# Changes to a minibinder against gamma-glutamylcyclotransferase

The target is gamma-glutamylcyclotransferase from Decapoda.

Target sequence: MASCNCFLYFAYGSNLLTERIHINNPSAKMVDIGKLKDYRLDFNYFSQRWQGAAATIVEDPGNHLYGVLWEIANEDMKHLDKQEGVDHGVYKAIEVDVEASDGKMVKARSYQLIRPLEKDRRPSFVYLDVILRGAKENGLPKDYIDFLEGIEHNGYKGKVEVNLNINKQNAD

Starting binder sequence: QLSPGEEEELYEIKEKIIKILAKYFNIYYDKREETTSPKLKEIYHDILQTNQQLASKFFDFDS

This is the structural model for those sequences.
């Protein structure tokens, strides 16, 4: 576990972006990138905030995904659980074994959609853009960033109810 | 627009509503999985989608 009163969290969605995770979890400190084996990145649950399918992970032997390992104070776990809707039965907290950049395995808290419902599994453009910005800023592998850039989105580029400067990167 | 006390009261009401929605979401999810009727599966699916859309108006979640 962490060197303080903290836990490790493996993020693969909007919380890849430091600006995003700090909205609800200001104690979050980036520790490393990580590889989660035998899962794949997927999208389901329609998010009104993001106007498209939200990210999840699905057991998939032989597949993998990359994410960020965050160290978060134990007292702030409730803020993360609130974002994930744990008490409302949307995502469940799970423990995963993540391969850190030095090849060592660490245990981390992550979240998985309990009951995938949606048939239209496309994220919004704006949501995918946040995921891509987080992946790039935290140095996820180039091949994985290329994979993310290839994900089909639903074309929504409008306003979202999240306190982020979404247009900052688009000025480039 | 709302005082801090009014905002806290509204939040507590929303929490109660969302817990009720979550309870019935789980019930109808299980019913949809248990039935072999294609028509009932479709009806339960519509109920689940409506429930989730309504819940998202009070709180929204993402990973």
């Amino acid at each position: 576990m962490a060197s303080c009163n903290c836990f490790l969290y493996f993020a693969y969605g909007s919380n890849l972006l430091t600006e995003r995770i700090h909205i609800n979890n200001p104690s979050a400190k980036m520790v490393d990138i990580g590889k989660l084996k035998d899962y794949r990145l997927d999208f389901n649950y329609f998010s009104q905030r993001w106007q498209g399918a939200a990210a999840t992970i699905v057991e998939d032997p032989g597949n993998h995904l990359y994410g960020v390992l965050w160290e978060i104070a134990n007292e702030d776990m409730k803020h993360l659980d609130k974002q994930e809707g744990v008490d409302h039965g949307v995502y469940k907290a799970i423990e995963v074994d993540v391969e850190a950049s030095d090849g060592k395995m660490v245990k981390a808290r992550s979240y998985q959609l309990i009951r995938p419902l949606e048939k239209d599994r496309r994220p919004s453009f704006v949501y995918l853009d946040v995921i891509l910005r987080g992946a790039k800023e935290n140095g996820l592998p180039k091949d994985y960033i290329d994979f993310l850039e290839g994900i089909e989105h639903n074309g929504y580029k409008g306003k979202v109810e999240v306190n982020l400067n979404i247009n900052k990167q688009n000025a480039d | 627009q709302l005082s801090p006390g009014e905002e806290e009261e509204l939040y507590e009401i929303k929490e109660k509503i969302i817990k009720i929605l979550a309870k019935y979401f789980n019930i109808y999810y299980d019913k949809r999985e248990e039935t072999t009727s294609p028509k009932l599966k479709e009806i339960y699916h519509d109920i689940l989608q409506t429930n989730q859309q309504l819940a998202s108006k009070f709180f929204d979640f993402d990973s």

All structures and binding outcomes here are computed predictions, not laboratory measurements.

## p.Ser63Pro

The starting design is the first parent. Its last residue, Ser63, here changed to proline, hydrogen-bonds to target Tyr12 and Glu84, rests against Tyr12 and Tyr91, and pairs backbone to backbone with Ser14.

Predicted binding is essentially unchanged, and the parent stays. Proline trades the hydrogen bonds for packing against target Tyr12, Glu84, Tyr91 and Tyr111, while binder Asp62 loses its bonds to target Gln83. The added packing may offset these polar losses.

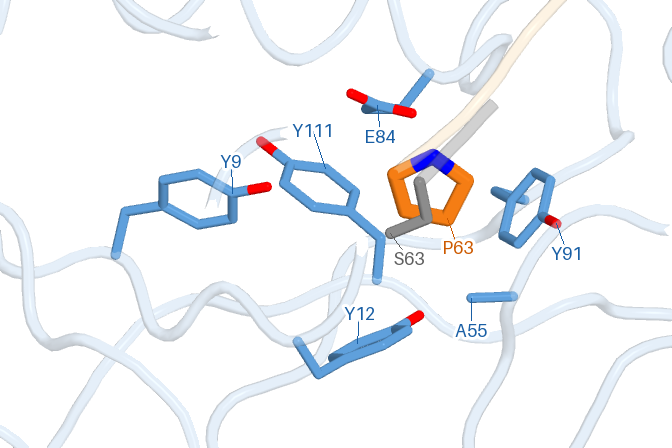
The p.Ser63Pro change, with the old side chain in gray, the new one in orange, and target residues including Tyr12, Glu84, Tyr91 and Tyr111 in blue. Each close-up shows one of several predicted models, with close polar atoms joined by dashes; the description keeps to bonds found in a majority of the models.

## p.Asp60Gln

Glutamine replaces Asp60 in the binder's C-terminal loop, where the aspartate lies against target Gln48 and Arg49 and hydrogen-bonds with the latter.

The variant ranks level with the parent and is set aside. Gln60 keeps the packing and the bond to the target's Arg49 backbone, although other contacts lapse. A negative charge therefore seems dispensable here.

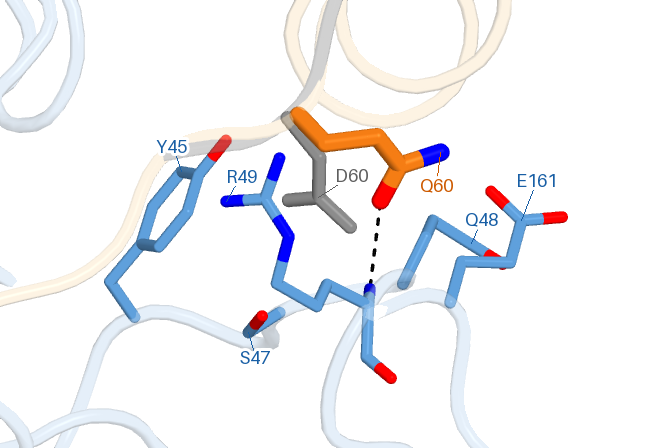
The p.Asp60Gln change beside target Tyr45, Ser47, Gln48 and Arg49.

## p.Tyr29Val

Tyr29, on the binder's first helix, leans against target Arg115. This variant puts valine in its place.

Predicted binding is reduced, so tyrosine stays. The modelled complex is too uncertain to read contacts from. Valine is short and, being branched close to the backbone, a modest helix former, so lost reach or a less stable helix could be responsible.

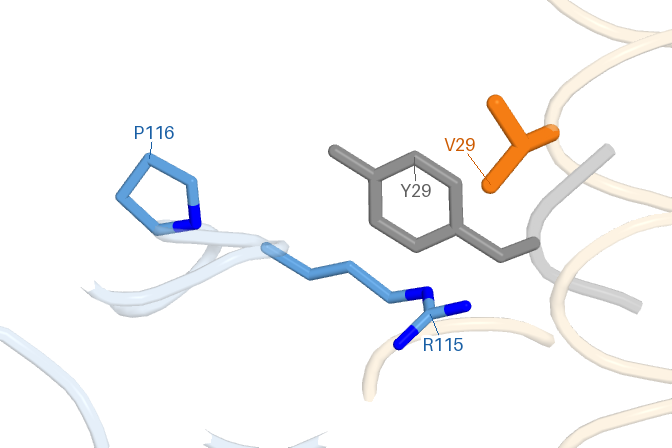
The p.Tyr29Val change near target Arg115 and Pro116.

## p.Phe61Ser

Serine replaces Phe61, a binder loop residue whose ring sits among target Tyr45, Gln83, Glu84, Gly85, His88 and Val90.

The ranking holds about steady, and the parent is retained. Ser61 touches target Glu84, Val90 and Tyr91 and hydrogen-bonds to the Gly85 backbone. New contacts elsewhere, including a salt bridge from binder Glu42 to target Lys119, may help compensate for the missing ring.

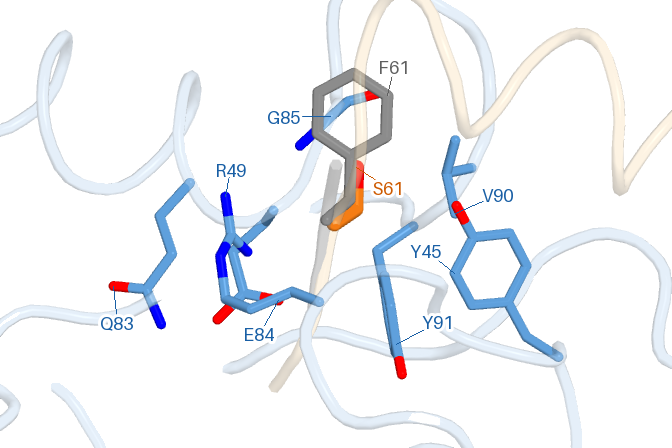
The p.Phe61Ser change among target Tyr45, Glu84, Gly85, Val90 and Tyr91.

## p.Leu48Phe

On the binder's second helix, Leu48 rests against target Leu117. Here it becomes phenylalanine.

This variant ranks lower and is dropped. The binder cannot be placed reliably, so any explanation is tentative, but a rigid aromatic ring may need more room than this position offers.

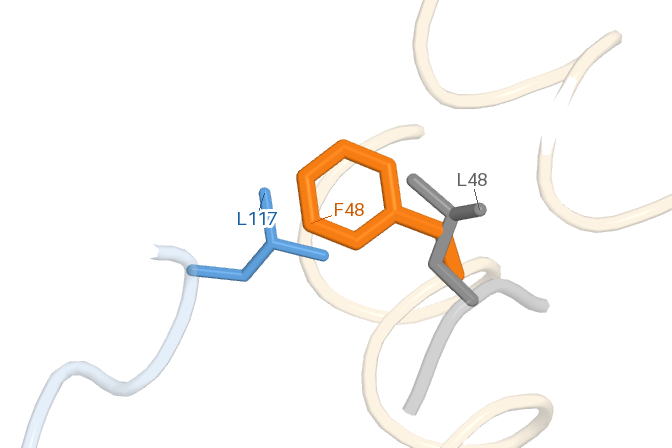
The p.Leu48Phe change opposite target Leu117.

## p.Tyr29Trp

Binder Tyr29, which lies against target Arg115, is exchanged for tryptophan.

Predicted binding stays about the same, and the parent keeps tyrosine. Trp29 preserves the contact with target Arg115 and also reaches Leu117. Taken with the valine result, this suggests that a broad aromatic face is useful here and that tyrosine already supplies enough of one.

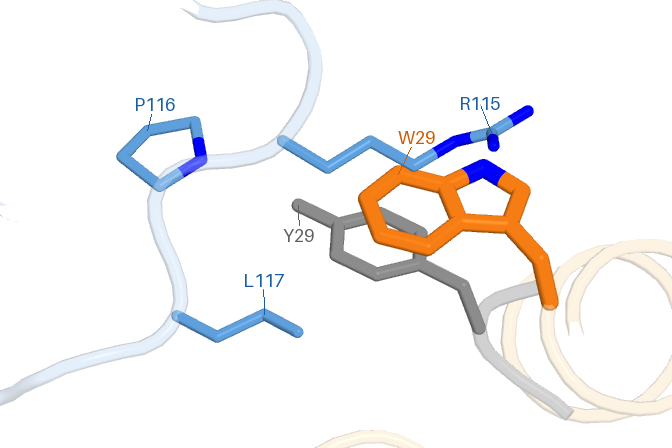
The p.Tyr29Trp change with target Arg115, Pro116 and Leu117.

## p.Glu15Ser

Glu15, on the binder's first helix, only grazes target His88. This variant shortens it to serine.

There is no appreciable shift in rank, and the change is not kept. Serine is similarly marginal against target His88, so there seems to be little to gain or lose.

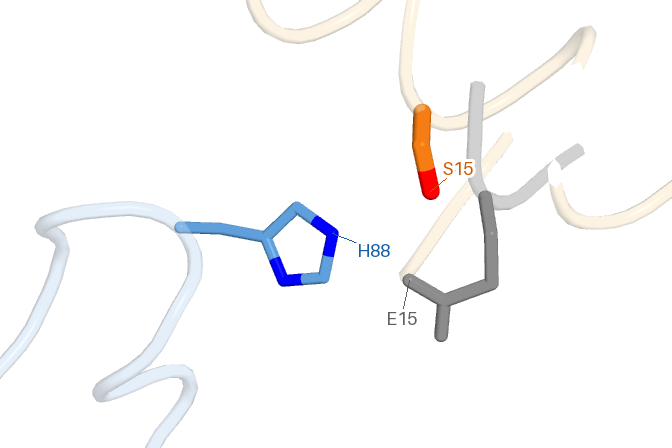
The p.Glu15Ser change near target His88.

## p.Leu48Ala

Alanine replaces Leu48, the residue on the binder's second helix that meets target Leu117.

Predicted binding is greatly improved, and this variant becomes the parent. Ala48 hardly reaches target Leu117, but binder Gln53 now lies against target Phe46, hydrogen-bonds to Glu118, and uses its backbone to bond with Gln48.

Removing bulk plausibly lets the helix settle better against the target, and alanine also favors helical structure. Crowding would fit the lower rank of phenylalanine too. A side chain can touch the target and still stand in the way of other contacts.

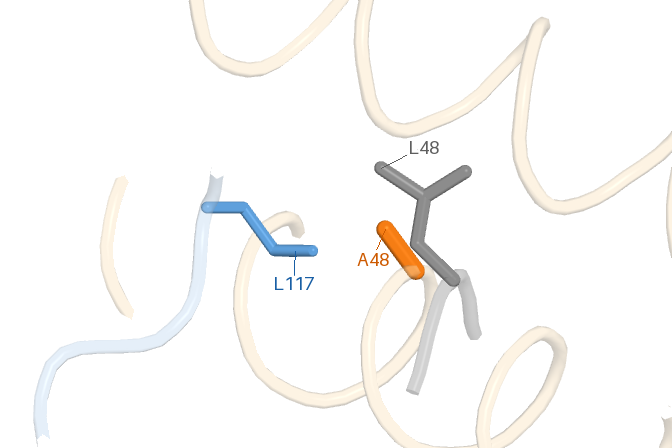
The p.Leu48Ala change opposite target Leu117.

## p.Phe59Val

In the parent, which now carries Ala48, loop residue Phe59 makes only glancing contact with target Tyr45 and His88. It is changed to valine.

The variant ranks alongside the parent and is not carried forward. Val59 just brushes target His88, which suggests that the ring contributes little to the interface.

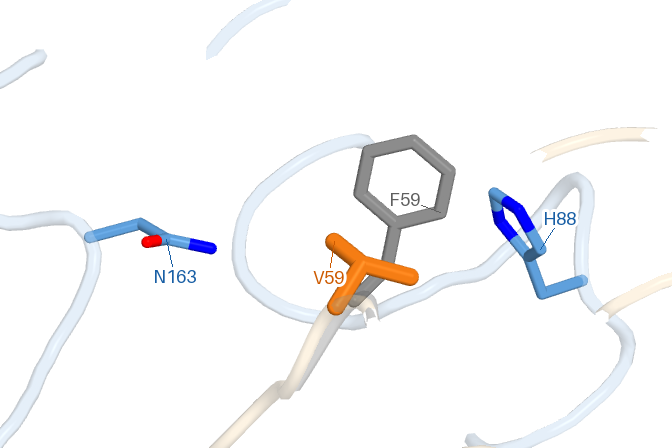
The p.Phe59Val change with target His88 and Asn163.

## p.Gln49Asn

Gln49, on the binder's second helix, lies against target Glu118 and hydrogen-bonds to it. Asparagine offers the same amide on a side chain one carbon shorter.

Predicted binding is reduced, and glutamine is retained. Asn49 touches target Leu117 instead, while binder Gln53 and Ser56 lose contacts with target Gln48. The amide probably needs glutamine's full length to reach its partner.

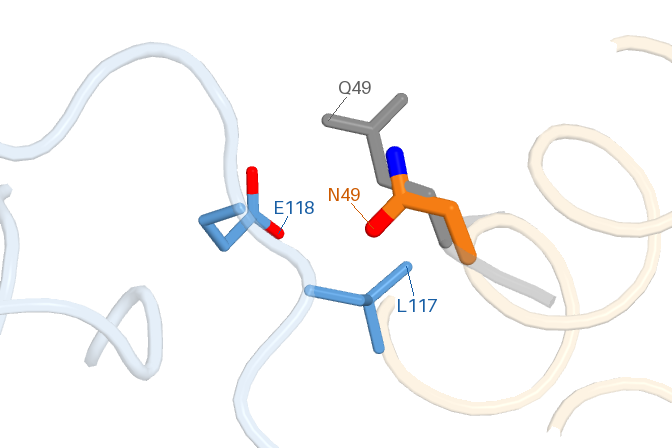
The p.Gln49Asn change beside target Leu117 and Glu118.

## p.Asp62Arg

Binder loop residue Asp62 forms salt bridges with target Arg20 and Arg49 and hydrogen-bonds to Ser14, Trp50 and Gln83. Changing it to arginine reverses the charge.

The variant ranks below the parent and is discarded. Arg62 finds hydrogen bonds with target Asn24 and the backbone of Asn15, among others, but the salt bridges vanish and its positive charge sits close to target Arg20. Exchanging attraction for repulsion likely outweighs the new contacts.

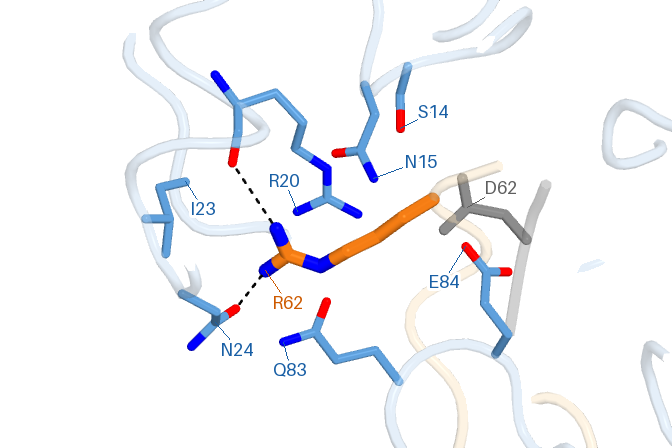
The p.Asp62Arg change, with the old binder laid onto the new pose, near target Ser14, Asn15, Arg20, Asn24 and Gln83.

## p.Asp30Trp

Tryptophan takes the place of Asp30, which forms a salt bridge from the binder's first helix to target Arg115.

The change reduces predicted binding and is not kept. Trp30 scarcely meets the arginine, and neighboring binder Tyr29 loses a hydrogen bond to the backbone of target Pro116. Aromatic rings can stack on arginine, but this one apparently is not placed to make up for the lost charge pair.

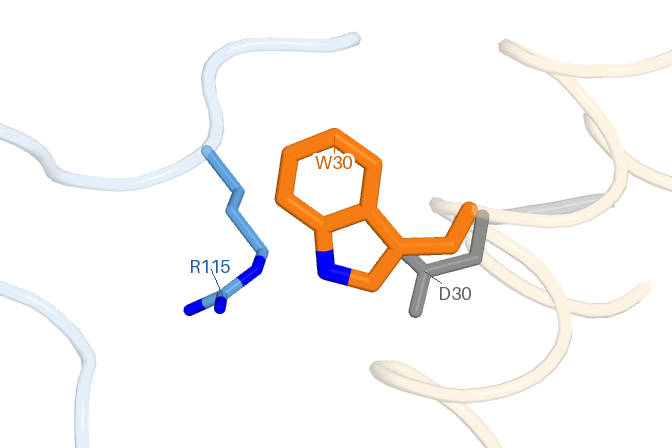
The p.Asp30Trp change next to target Arg115.

## p.Phe61Val

Binder Phe61, surrounded by target Tyr45, Gln83, Glu84, Gly85, His88 and Val90, becomes valine.

Predicted binding is effectively unchanged, so the parent stands. Val61 keeps most of these neighbors, giving up target His88 and adding Tyr91, while binder Phe59 now meets target His88 and Val90. As with serine, other contacts appear to cover for a smaller side chain.

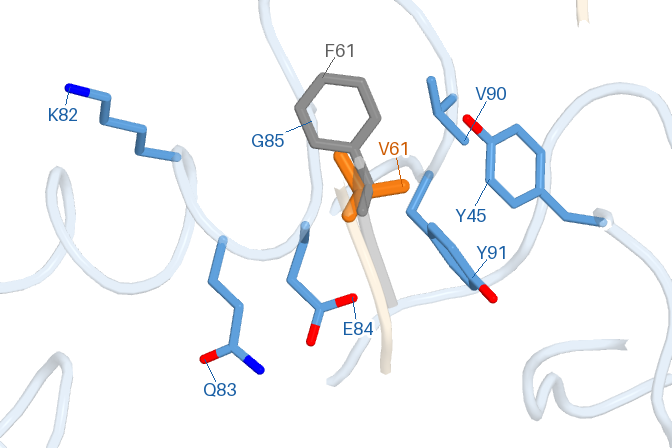
The p.Phe61Val change among target Tyr45, Gln83, Glu84, Gly85, Val90 and Tyr91.

## p.Phe59Leu

Leucine replaces binder Phe59, which skims target Tyr45 and His88.

Variant and parent rank about equally, and phenylalanine stays. Leu59 sits more fully against target His88, with no evident benefit. Together with valine, it suggests that this position accepts hydrophobic side chains of various shapes.

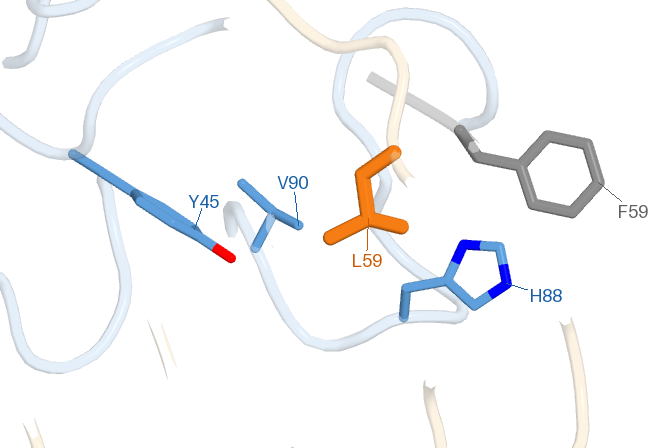
The p.Phe59Leu change with target Tyr45, His88 and Val90.

## p.Glu15Asn

In the current parent, binder Glu15 hydrogen-bonds to target His88. This variant substitutes asparagine.

Predicted binding is much the same, and the parent is kept. Asn15 makes only faint contact with the histidine, and binder Ser56 no longer rests on target Gln48. The lost hydrogen bond may be worth little because water can satisfy such groups at the edge of an interface.

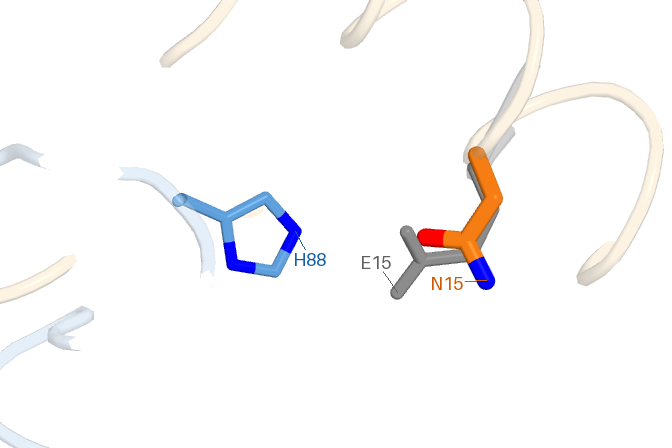
The p.Glu15Asn change near target His88.

## p.Ile18Trp

Ile18, on the binder's first helix, sits against target His88. Here it becomes tryptophan.

The variant ranks higher and becomes the parent, carrying both Trp18 and Ala48. The indole ring keeps the contact with target His88 and extends to Val90, although binder Ser56 loses its packing against target Gln48. Covering more nonpolar surface is the likely source of the gain.

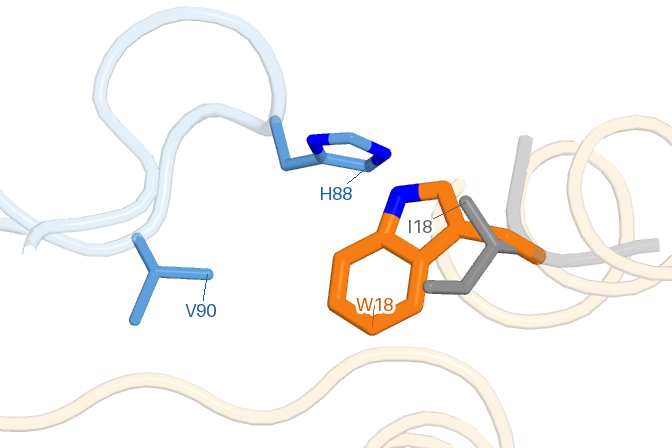
The p.Ile18Trp change beside target His88 and Val90.

## p.Ser63Tyr

Tyrosine replaces the binder's terminal Ser63, which in this parent hydrogen-bonds with target Tyr12, Ser14, Glu84 and Tyr127 and touches Tyr91.

Predicted binding is reduced, so serine remains. Tyr63 bonds to target Tyr9, Ser110 and the Phe10 backbone, but gives up the bonds to Tyr12, Ser14 and Glu84. Farther away, binder Gln53 loses target Phe46 and Gln48, and binder Arg32 loses target Leu117. Proline sheds serine's hydrogen bonds without penalty in the starting design, so the likelier cause is that tyrosine's bulk shifts how the binder sits.

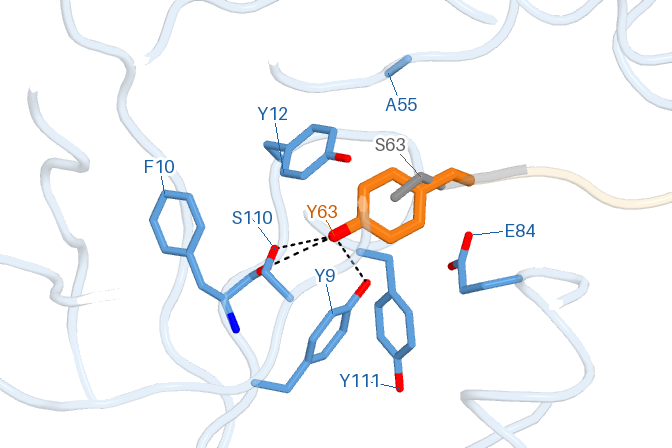
The p.Ser63Tyr change among target Tyr9, Phe10, Tyr12, Glu84, Ser110 and Tyr111.

## p.Asp62Leu

Binder Asp62, salt-bridged to target Arg20 and Arg49 and hydrogen-bonded to Ser14, Trp50 and Gln83, becomes leucine, which is similar in shape but nonpolar.

This variant ranks far lower, and the parent is retained. Leu62 lies against target Arg49 and Trp50 and keeps a backbone bond with Gln83, but the salt bridges and side-chain hydrogen bonds are gone. Binder Asp60 and Phe61 also lose contacts. Read with the arginine variant, this points to a site that depends on a carboxylate's charge and hydrogen bonding.

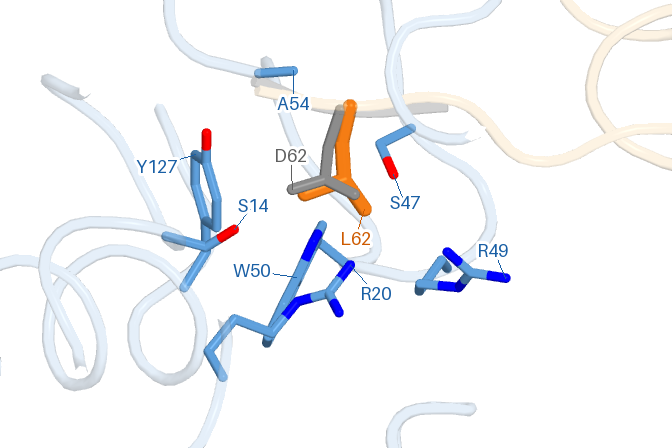
The p.Asp62Leu change with target Ser14, Arg20, Arg49 and Trp50.

## The final design: p.Ile18Trp/p.Leu48Ala

The best design of the series carries p.Ile18Trp/p.Leu48Ala. It ranks far higher than the starting design, and its interface is predicted with confidence.

Final binder sequence: QLSPGEEEELYEIKEKIWKILAKYFNIYYDKREETTSPKLKEIYHDIAQTNQQLASKFFDFDS

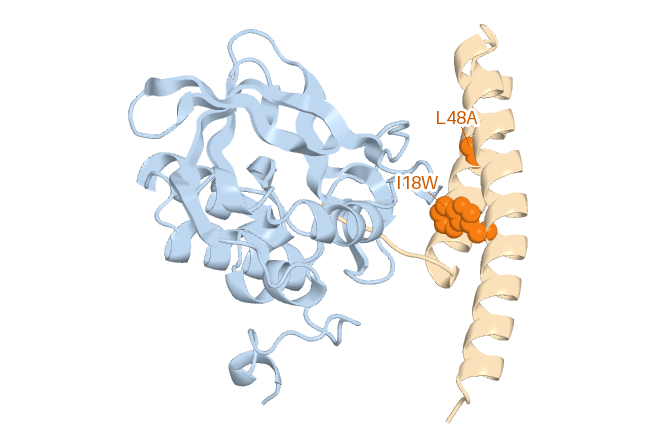
The whole final complex, with the target in pale blue, the binder in pale orange, and the binder's Trp18 and Ala48 side chains as orange spheres.

## What this target wants from a binder

In the binder's C-terminal loop, the predictions strongly favor aspartate at position 62, facing target Arg20 and Arg49. Its neighbors are more forgiving: the changes tried at binder positions 59, 60 and 61 leave the rank about level, even though Phe61 is in extensive contact. Position 63 suits a compact residue such as serine or proline.

On the first helix, the predictions favor tryptophan at position 18 to cover target His88 and Val90, along with an aromatic ring at 29 and aspartate at 30 to engage target Arg115. Binder position 15 tolerates each polar residue tried. On the second helix, alanine at 48 gives the largest predicted gain, probably by leaving room near target Leu117, and glutamine at 49 has the length to reach target Glu118.

The binder changes that the predictions disfavor are a positive or nonpolar residue at 62, bulk at 48 or 63, shorter side chains at 29 or 49, and trading the charge at 30 for a large ring.